# Mutating an antibody Fv against a Burkholderia lata peptidase C39-like protein

The target was a peptidase C39-like domain-containing protein from Burkholderia lata.

Target sequence: MADCNCPADLLTALTAAGVNAQILAGPLSAQDITNQLKNSRAIGVRIAWSSSNAHFVSVFGIYDTQTQGIWVDVGDPDVGGGVGTTSLDALKANYRSGGGVWTHTYLTA

Starting Fv, numbered sequentially along the heavy chain (HC) and the light chain (LC): VH: QVQLQQPGAEVVKPGASVRLSCKASGYTFTDSFMNWVKQRPGQGLEWIGNIFPGNGFINHNEKFKSKATLTADTSSSTAYMQLSSLTSDDSAVYYCARSSIFGESFAYWGQGTTLTVSS VL: DVQMTQSPASLSVSVGETVTITCRASENIFQLLAWYQQKQGKSPQLLVYAASKLGAGVPSRFSGSGSGTQYSLKINSLQSEDFGSYYCQHDDVEFGTFGSGTKLEIK

Folding the sequences together gives this model.
């Protein structure tokens, strides 16, 4: 079996860990991210560079910088320290090198 | 206002190729997948594939992988689909449709191009 | 690949009736399912996404439901403008299979 980080893989892993989650196609708006985080609900994110090259990250913070737009705190196990920040626009359409795309959202209950 | 503009009709001969266009406006073209859908007369909808114009990420329905080539021109905000080795089975209406932000599926559609493959 | 089986293929009904159209997926699609209406000679229009969420401007007489492999579109109190064809779609961003369609005709 190839490990593709397919859209259902994170949902399968969350279910195996006893976490109820809903998968959504596409990214969330800043308002939807804010609403989820105010309810203390983790947000999973699938980033893809191709159908066979994808990565899962989490969003755990959001803030408006007033001058540099909306930014998010990202949990990414491939980044040193496991966390970082990026603009919401970059998370959606240009994540890390190669222009990763936010393809799926995972809302935990 | 999101708009997807397609030519109304194309007539081509069997064995030829054709390039269908979909010009987008009213949103950031590079930030959404553009989908293509086939509908033969009196028949249902078939998803052909999509492209993410920002990085060229392409997905195909396997049925159409050798028939359809998807490209995008970000400078003109236009998505293209080239159909090759045309036969009468390729006569159909071809729609472009934008994958919506917030998981709203295909909320925006072009008006479709009617392709006629005729001797 | 996920296959979508839609039923019925056609219905003849009267204005004011309630209609249910069903769509069955060959595997769990996790509510990644949309419904579209297509009137004769027009582009499809989104009715429902994520199985149960109404598209913008869609009248509340339309509703979607389902989970796992079974999904339904319900139209309460049909209006004359509701006649046409209806399609379900598994929309998983990288793959988007349509059902075969249901033609809704006036009796």
């Amino acid at each position: 079996m190839a490990d593709c980080n397919c859209p259902a893989d994170l949902l399968t892993a969350l279910t195996a860990a006893g976490v109820n989650a809903q998968i959504l196609a596409g990214p969330l708006s800043a308002q939807d991210i804010t609403n989820q985080l105010k309810n203390s609900r983790a947000i999973g994110v699938r980033i893809a560079w191709s159908s066979s090259n994808a990565h899962f990250v989490s969003v755990f913070g959001i803030y408006d910088t007033q001058t540099q737009g909306i930014w998010v705190d990202v949990g990414d196990p491939d980044v040193g320290g496991g966390v970082g920040t990026t603009s919401l626009d970059a998370l959606k359409a240009n994540y890390r090198s190669g222009g990763g795309v936010w393809t799926h959202t995972y809302l935990t209950a | 206002q999101v708009q997807l503009q397609q030519p109304g009709a194309e007539v081509v001969k069997p064995g030829a190729s054709v390039r269908l266009s979909c010009k987008a406006s009213g949103y950031t073209f590079t930030d959404s997948f553009m989908n293509w859908v086939k509908q033969r007369p009196g028949q249902g909808l078939e998803w052909i594939g999509n492209i993410f114009p920002g990085n060229g990420f392409i997905n195909h329905n396997e049925k159409f992988k050798s028939k359809a080539t998807l490209t995008a021109d970000t400078s003109s905000s236009t998505a293209y689909m080239q159909l090759s080795s045309l036969t009468s089975d390729d006569s159909a209406v071809y729609y472009c449709a934008r994958s919506s932000i917030f998981g709203e599926s295909f909320a925006y559609w072009g008006q479709g191009t009617t392709l006629t493959v005729s001797s | 690949d996920v296959q979508m089986t839609q039923s019925p293929a056609s219905l003849s009904v009267s204005v004011g009736e309630t209609v249910t159209i069903t769509c069955r997926a060959s595997e769990n699609i996790f509510q990644l399912l949309a419904w579209y209406q297509q009137k004769q000679g027009k582009s499809p229009q989104l009715l429902v996404y994520a199985a149960s969420k109404l598209g913008a401007g869609v009248p509340s007489r339309f509703s979607g439901s389902g989970s796992g492999t079974q999904y339904s579109l319900k139209i309460n109190s049909l209006q004359s403008e509701d006649f046409g064809s209806y399609y379900c779609q598994h929309d998983d961003v990288e793959f988007g299979t349509f059902g075969s369609g249901t033609k809704l005709e006036i009796k």

All structures here were modelled, and every verdict on binding is a prediction from a computed interface score, not a measurement.

## 1. HC F102Y

Predicted affinity rose with HC F102Y relative to the starting design. In CDR-H3, the phenylalanine had rested against target S29, and the tyrosine kept that contact while also reaching target L28. Tyrosine preserves the aromatic ring and adds a hydroxyl, which may suit a patch that mixes polar and nonpolar groups. No new hydrogen bond appeared in this model, so broader packing is the likelier explanation. This variant became the template for the mutations that followed.

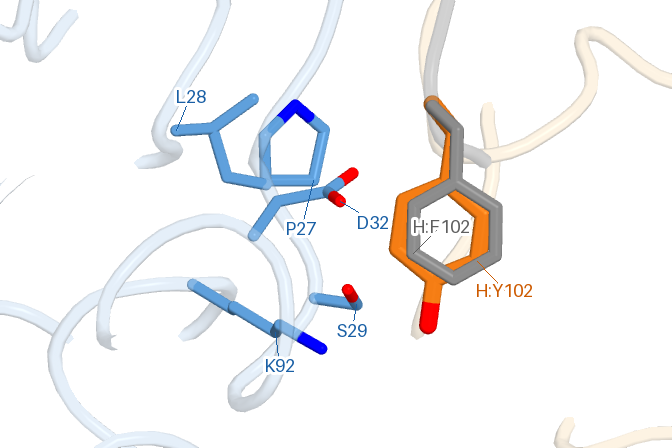
HC F102Y near target P27, L28, S29, D32 and K92, with the old side chain in gray, the new one in orange and target residues in blue. In every panel, a dashed line is a polar contact in that particular model; the discussion ignores those that don't recur across predictions.

## 2. HC F33E/LC D92T

The pair HC F33E/LC D92T was far inferior to the template by the score, and the antibody could no longer be placed reliably on the target. HC F33, in CDR-H1, had lain against target V101. LC D92, in CDR-L3, had touched target P7 and formed a hydrogen bond with target H104. A charged glutamate is a poor partner for valine, and threonine lacks the carboxylate that probably engaged the histidine. Either mutation could have caused the drop, and neither was kept.

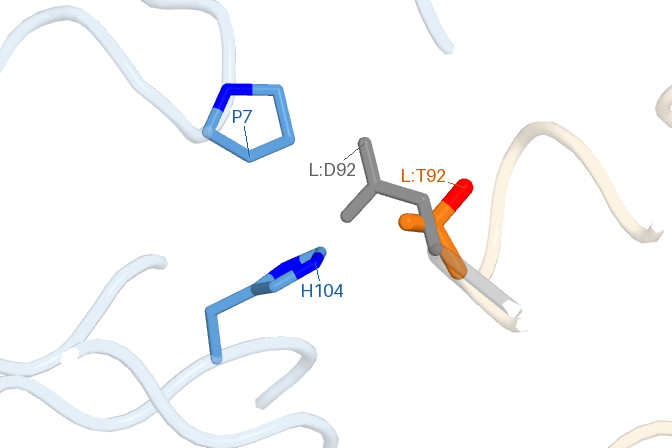
LC D92T beside target P7 and H104, with the variant laid onto the template's pose.

## 3. HC A107G

HC A107G left predicted binding essentially unchanged. Neither alanine nor glycine at this CDR-H3 position made a lasting contact with the target. Glycine removes a methyl group and allows the backbone more freedom, but the loop apparently tolerated both effects. The template retained its alanine.

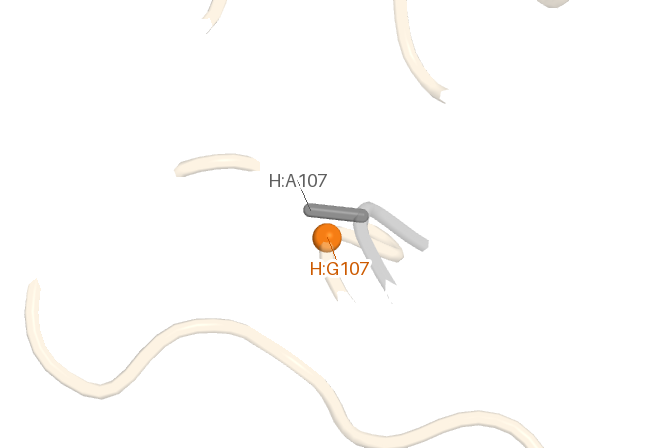
HC A107G, with no target residue near enough to be drawn.

## 4. LC L32Y

With LC L32Y, predicted affinity fell sharply. The leucine, in CDR-L1, had sat against the hydrophobic target strand formed by I23, L24 and A25. The tyrosine variant gave no dependable model of the complex, so its contacts could not be read. One possibility is that the hydroxyl was pushed into a nonpolar spot without a hydrogen-bonding partner. The mutation was dropped.

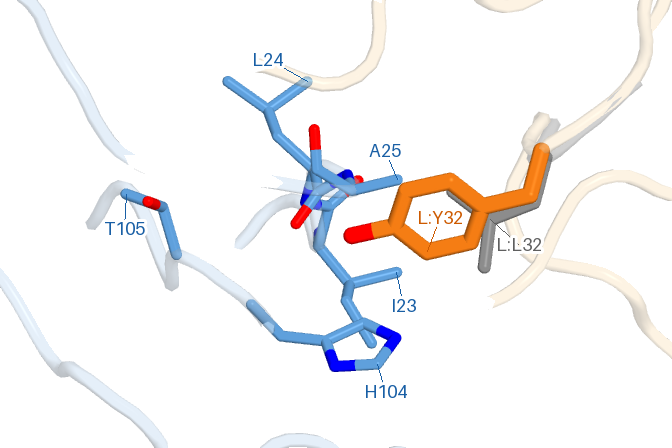
LC L32Y near target I23, L24, A25 and H104, with the variant superimposed on the template's pose.

## 5. HC F52M/LC L32Y

HC F52M/LC L32Y was also expected to be a much weaker binder than the template, and its position on the target was uncertain. HC F52, in CDR-H2, had contacted target A93 and V101, while LC L32 had covered target I23 to A25. Methionine is hydrophobic but lacks the flat, rigid face of phenylalanine. Because LC L32Y had already caused a large drop alone, this variant revealed little about the methionine, beyond showing that it did not rescue the tyrosine. The template stayed as it was.

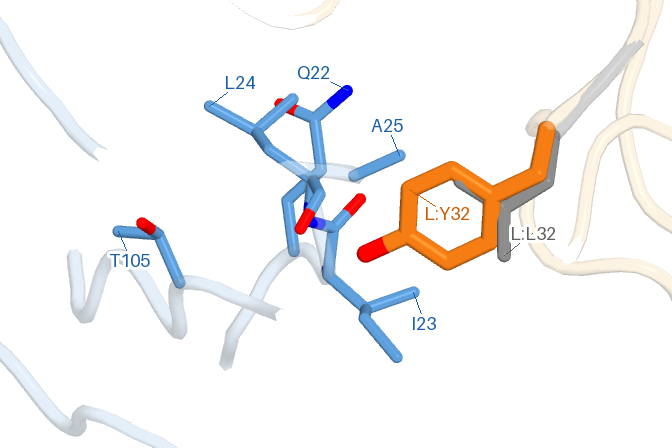
LC L32Y near target Q22, I23, L24 and A25, with the double variant laid onto the template's pose.

## 6. HC F33Y

Predicted binding was reduced by HC F33Y. Where phenylalanine had sat firmly against target V101, tyrosine only grazed target V101, W102 and T103. Other contacts changed too: HC F57 exchanged target A48 for V101, HC Y102 reached target D32, and HC D31 came close to the like-charged target D89. The added hydroxyl may have unsettled the ring's fit, with charge repulsion adding to the cost. The template kept HC F33.

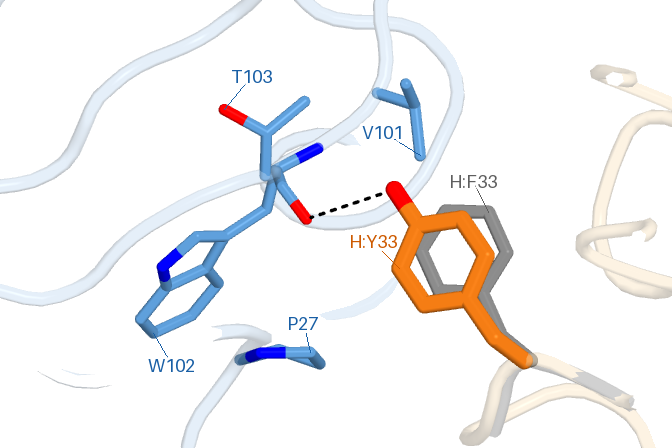
HC F33Y near target V101, W102 and T103, with the template laid onto the variant's pose.

## 7. HC F52T/HC N55S

Predicted affinity was far lower for HC F52T/HC N55S, which yielded no trustworthy binding arrangement. In the template, HC F52 had touched target A93 and V101, and HC N55 had formed a hydrogen bond to the backbone of target G99, in a loop. Threonine offers much less hydrophobic surface than phenylalanine, and serine may be too short to reach that backbone. The effects of these two CDR-H2 mutations could not be separated, and both were discarded.

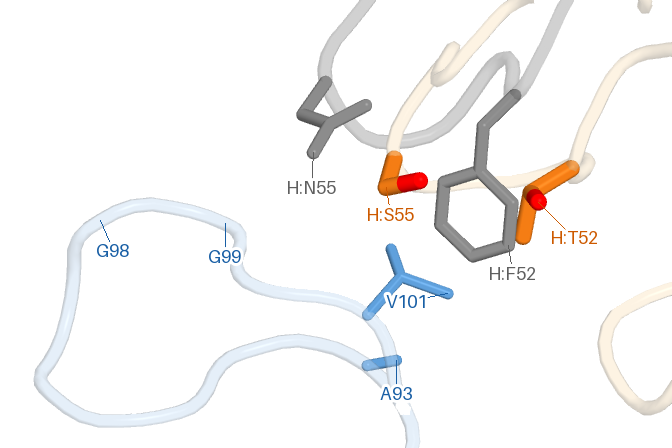
HC F52T and HC N55S beside target A93, G98, G99 and V101.

## 8. HC D31T/HC F57W

The HC D31T/HC F57W variant was superior to the template by the score. In CDR-H1, the aspartate had only brushed target A93, whereas threonine settled against it. In CDR-H2, the phenylalanine had lain along target A48, W49, S50 and S51. Tryptophan kept A48 and S50 and, in place of the others, reached V101 and T103 on another target strand. Elsewhere, HC Y102 gained a backbone-to-backbone hydrogen bond with target P27, and LC F30 lost touch with target I23.

The larger indole ring probably helped by spanning the strands. Threonine offered alanine a methyl group and removed a negative charge that had approached target D89 in variant 6. Neither mutation was tested alone, so the gain belongs to the pair, and both entered the template.

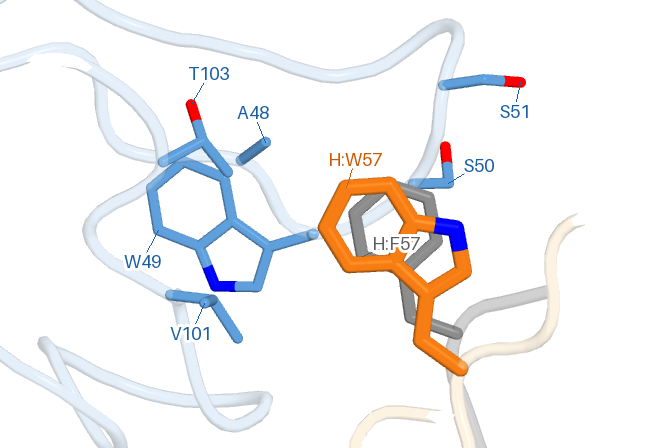
HC F57W among target A48, W49, S50, S51, V101 and T103.

## 9. LC F30T

LC F30T lowered predicted affinity against the updated template. The phenylalanine, in CDR-L1, had leaned on target A8 and L11, both in a helix, while threonine reached only L11. LC L32 picked up target A25, but the backbone hydrogen bond between HC Y102 and target P27 disappeared. A small, partly polar side chain seemed unable to cover this hydrophobic patch, and it was not carried forward.

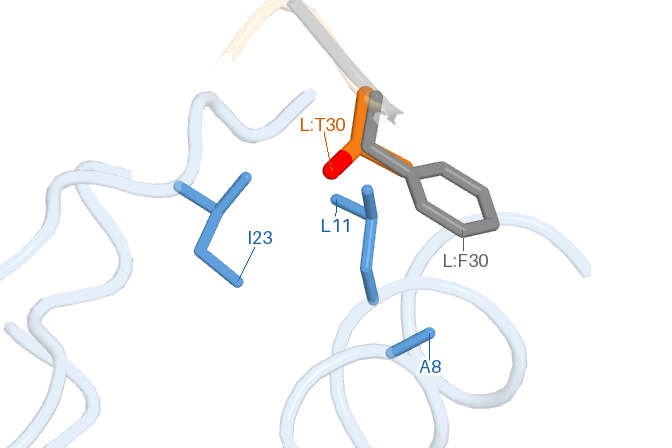
LC F30T near target A8, L11 and I23.

## 10. LC V93P

The variant carrying LC V93P was expected to be a weaker binder. In CDR-L3, proline touched the same target residues as valine had: A25, T103 and H104. HC F33 gained contact with target V101 and LC L32 with target A25, while HC Y102 lost its backbone hydrogen bond to target P27. The local contacts therefore did not explain the decline. Proline restricts the backbone and has no amide hydrogen, so it may have strained the loop. Valine remained in the template.

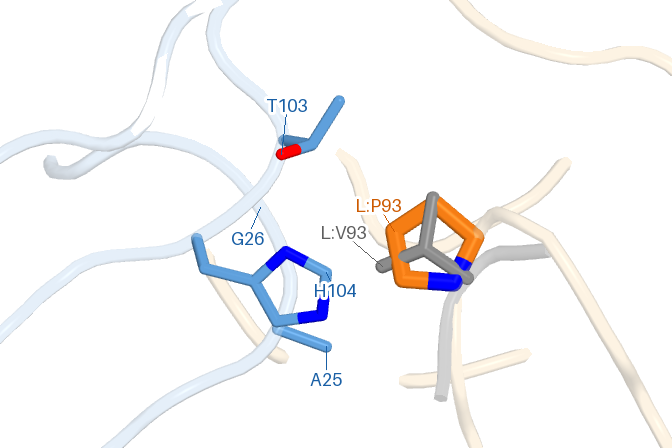
LC V93P next to target A25, G26, T103 and H104.

## 11. LC L32F

Predicted binding improved with LC L32F. In this template the leucine had contacted target I23 and L24, and phenylalanine extended that coverage to A25 and H104. CDR-H3 contacts also changed: HC I101 met target K92, and HC Y102 lay against target P27 and formed a hydrogen bond with K92. In exchange, HC Y102 gave up target L28 and its backbone bond to P27, and HC F52 lost target A93.

The ring seemed to fill the space over the hydrophobic strand better than leucine did. Tyrosine had fared badly here, which points to its hydroxyl as the problem, although it had been tested on an earlier template. LC L32F was added to the template.

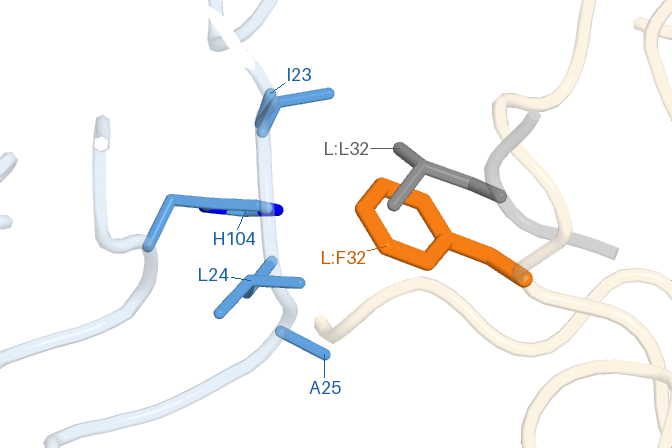
LC L32F against target I23, L24, A25 and H104.

## 12. LC F30L

For LC F30L, predicted affinity was about the same as the template's. Phenylalanine had touched target A8, L11 and I23, and leucine held on to A8 and I23. Together with the decline seen for threonine, this suggested that the position needed a sizeable hydrophobic side chain but not necessarily a ring. With no gain on offer, the template kept phenylalanine.

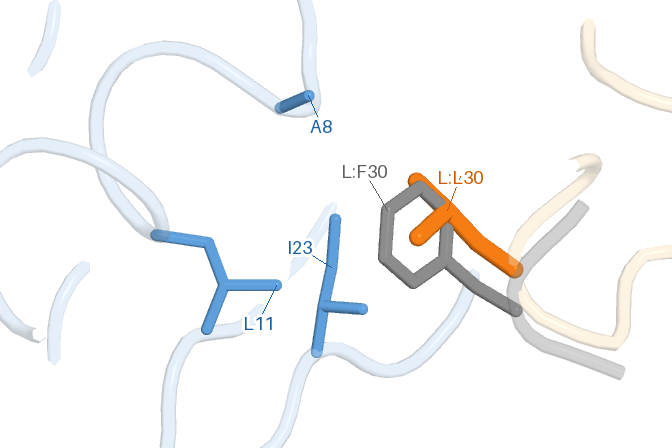
LC F30L near target A8, L11 and I23.

## 13. HC W57S

Predicted affinity dropped steeply with HC W57S, and the model no longer settled on a convincing complex. Tryptophan had covered target A48, W49, S50, V101 and T103. Serine is far too small to replace that surface. Since both phenylalanine and tryptophan had supported a defined interface, a large ring here probably served as an anchor. Tryptophan was retained.

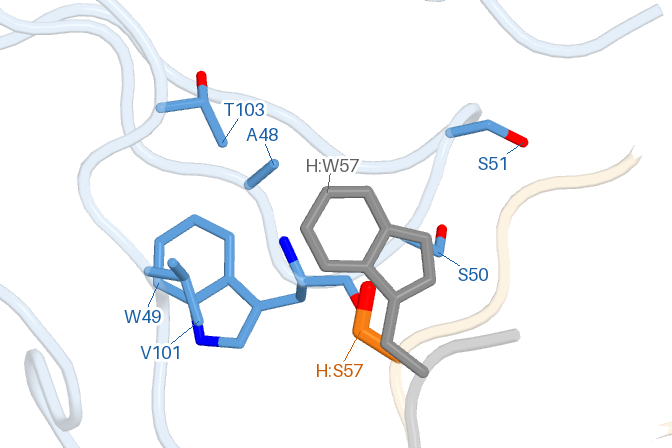
HC W57S by target A48, W49, S50, V101 and T103.

## 14. LC D92L

LC D92L ranked far below the template by the score. The aspartate had formed a hydrogen bond with target H104, which a leucine side chain cannot do, and the variant could not be positioned with any certainty. This single mutation showed how sensitive the site was, most likely because the histidine needed a polar partner. It also made LC D92T a plausible contributor to the drop in variant 2. Aspartate stayed.

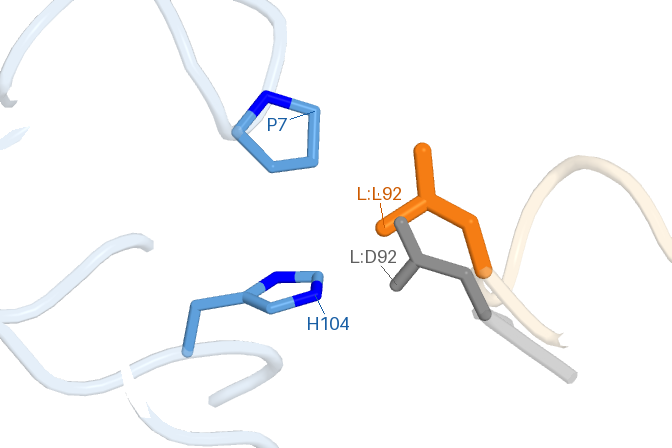
LC D92L beside target P7 and H104.

## 15. HC F106G/LC F30L

Predicted binding was weaker for HC F106G/LC F30L. HC position 106, in CDR-H3, had no persistent target contact with either side chain, and LC L30 again kept target A8 and I23 but not L11. The antibody shifted on the target, with HC F52 gaining A93 and LC V93 gaining H104. Both HC I101 and HC Y102 lost their hold on target K92. As LC F30L had been neutral alone, the glycine was the likelier cause. The pair was not adopted.

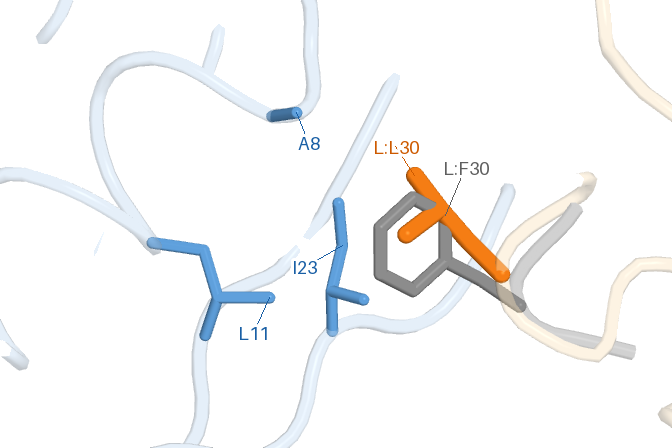
LC F30L in the double variant, near target A8, L11 and I23.

## 16. HC F52V/HC I101F

HC F52V/HC I101F was expected to bind far more weakly than the template. HC F52 had rested on target V101, which the shorter valine scarcely reached. HC I101 had touched target P27 and K92, and phenylalanine kept only P27. HC Y102 gained target S29, but LC V93 lost target T103 and LC E94 lost target S51. Both mutated sites made poorer contact, so the decline could not be assigned to either one. Neither mutation entered the template.

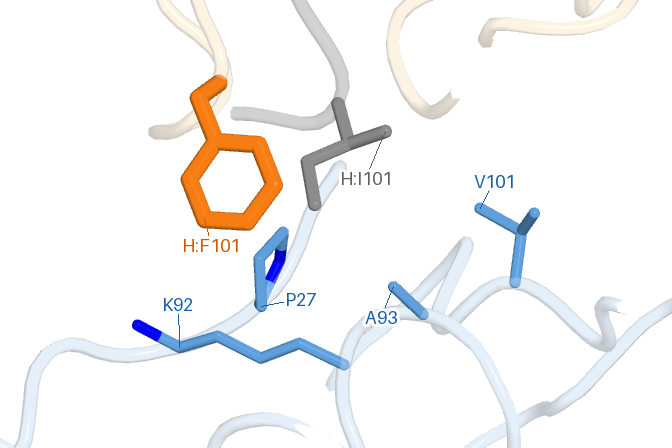
HC I101F near target P27, K92, A93 and V101.

## 17. HC F106G

On its own, HC F106G reduced predicted affinity. Neither residue made steady contact with the target, yet HC I101 lost target P27 and K92, and HC Y102 lost its hydrogen bond to K92. New contacts of HC F52 with target A93 and of LC V93 with target H104 evidently did not compensate. The pattern resembled variant 15 and suggested that HC F106 supported the shape of CDR-H3 from within the antibody. The template was left unchanged.

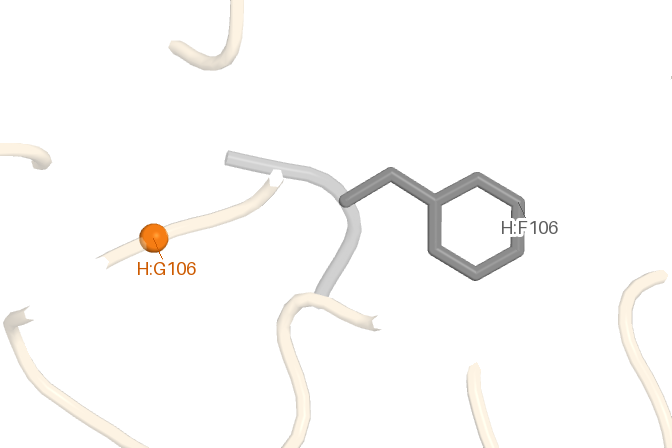
HC F106G, with the template laid onto the variant's pose and no target residue close enough to be shown.

## The resulting design

The best design was variant 11, which carried HC D31T/HC F57W/HC F102Y/LC L32F. Its predicted affinity was far higher than that of the starting Fv, and its interface was modelled with confidence.

Final sequence: VH: QVQLQQPGAEVVKPGASVRLSCKASGYTFTTSFMNWVKQRPGQGLEWIGNIFPGNGWINHNEKFKSKATLTADTSSSTAYMQLSSLTSDDSAVYYCARSSIYGESFAYWGQGTTLTVSS VL: DVQMTQSPASLSVSVGETVTITCRASENIFQFLAWYQQKQGKSPQLLVYAASKLGAGVPSRFSGSGSGTQYSLKINSLQSEDFGSYYCQHDDVEFGTFGSGTKLEIK

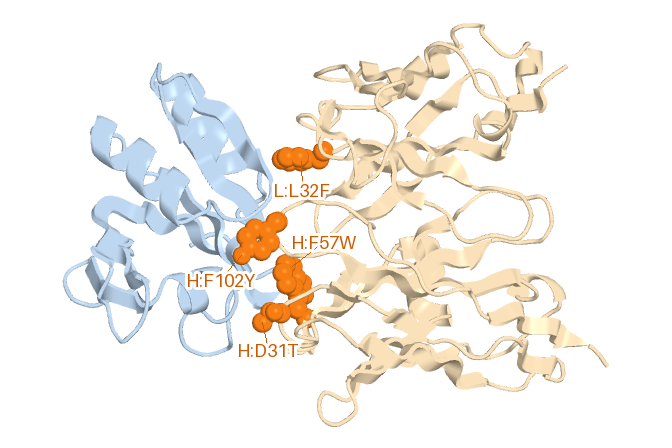
The whole final complex, with the target in pale blue, the antibody in pale orange and the side chains that differ from the start as orange spheres.

## What the predictions favored

The predictions favored broad hydrophobic cover on the target's strands. Tryptophan at HC 57 spanned target A48 to S50, V101 and T103, while phenylalanine at LC 32 covered target I23 to A25 and H104. LC 30 accepted phenylalanine or leucine against the patch around target A8, L11 and I23. HC F52 on target V101, HC I101 on P27 and K92, and HC T31 on A93 completed the packing, although these positions were only ever mutated in pairs.

Polar groups were favored where they had a partner: LC D92 with target H104, and HC Y102 with target K92. HC N55 also bonded to the backbone of target G99, and LC E94 formed a salt bridge with target R46, though neither was tested alone.

The predictions argued against tyrosine at LC 32 or HC 33, small polar residues at HC 57 or LC 30, leucine at LC 92, and proline in place of LC V93. They also favored keeping HC F106, which made no steady contact with the target but appeared to hold its neighbors in place.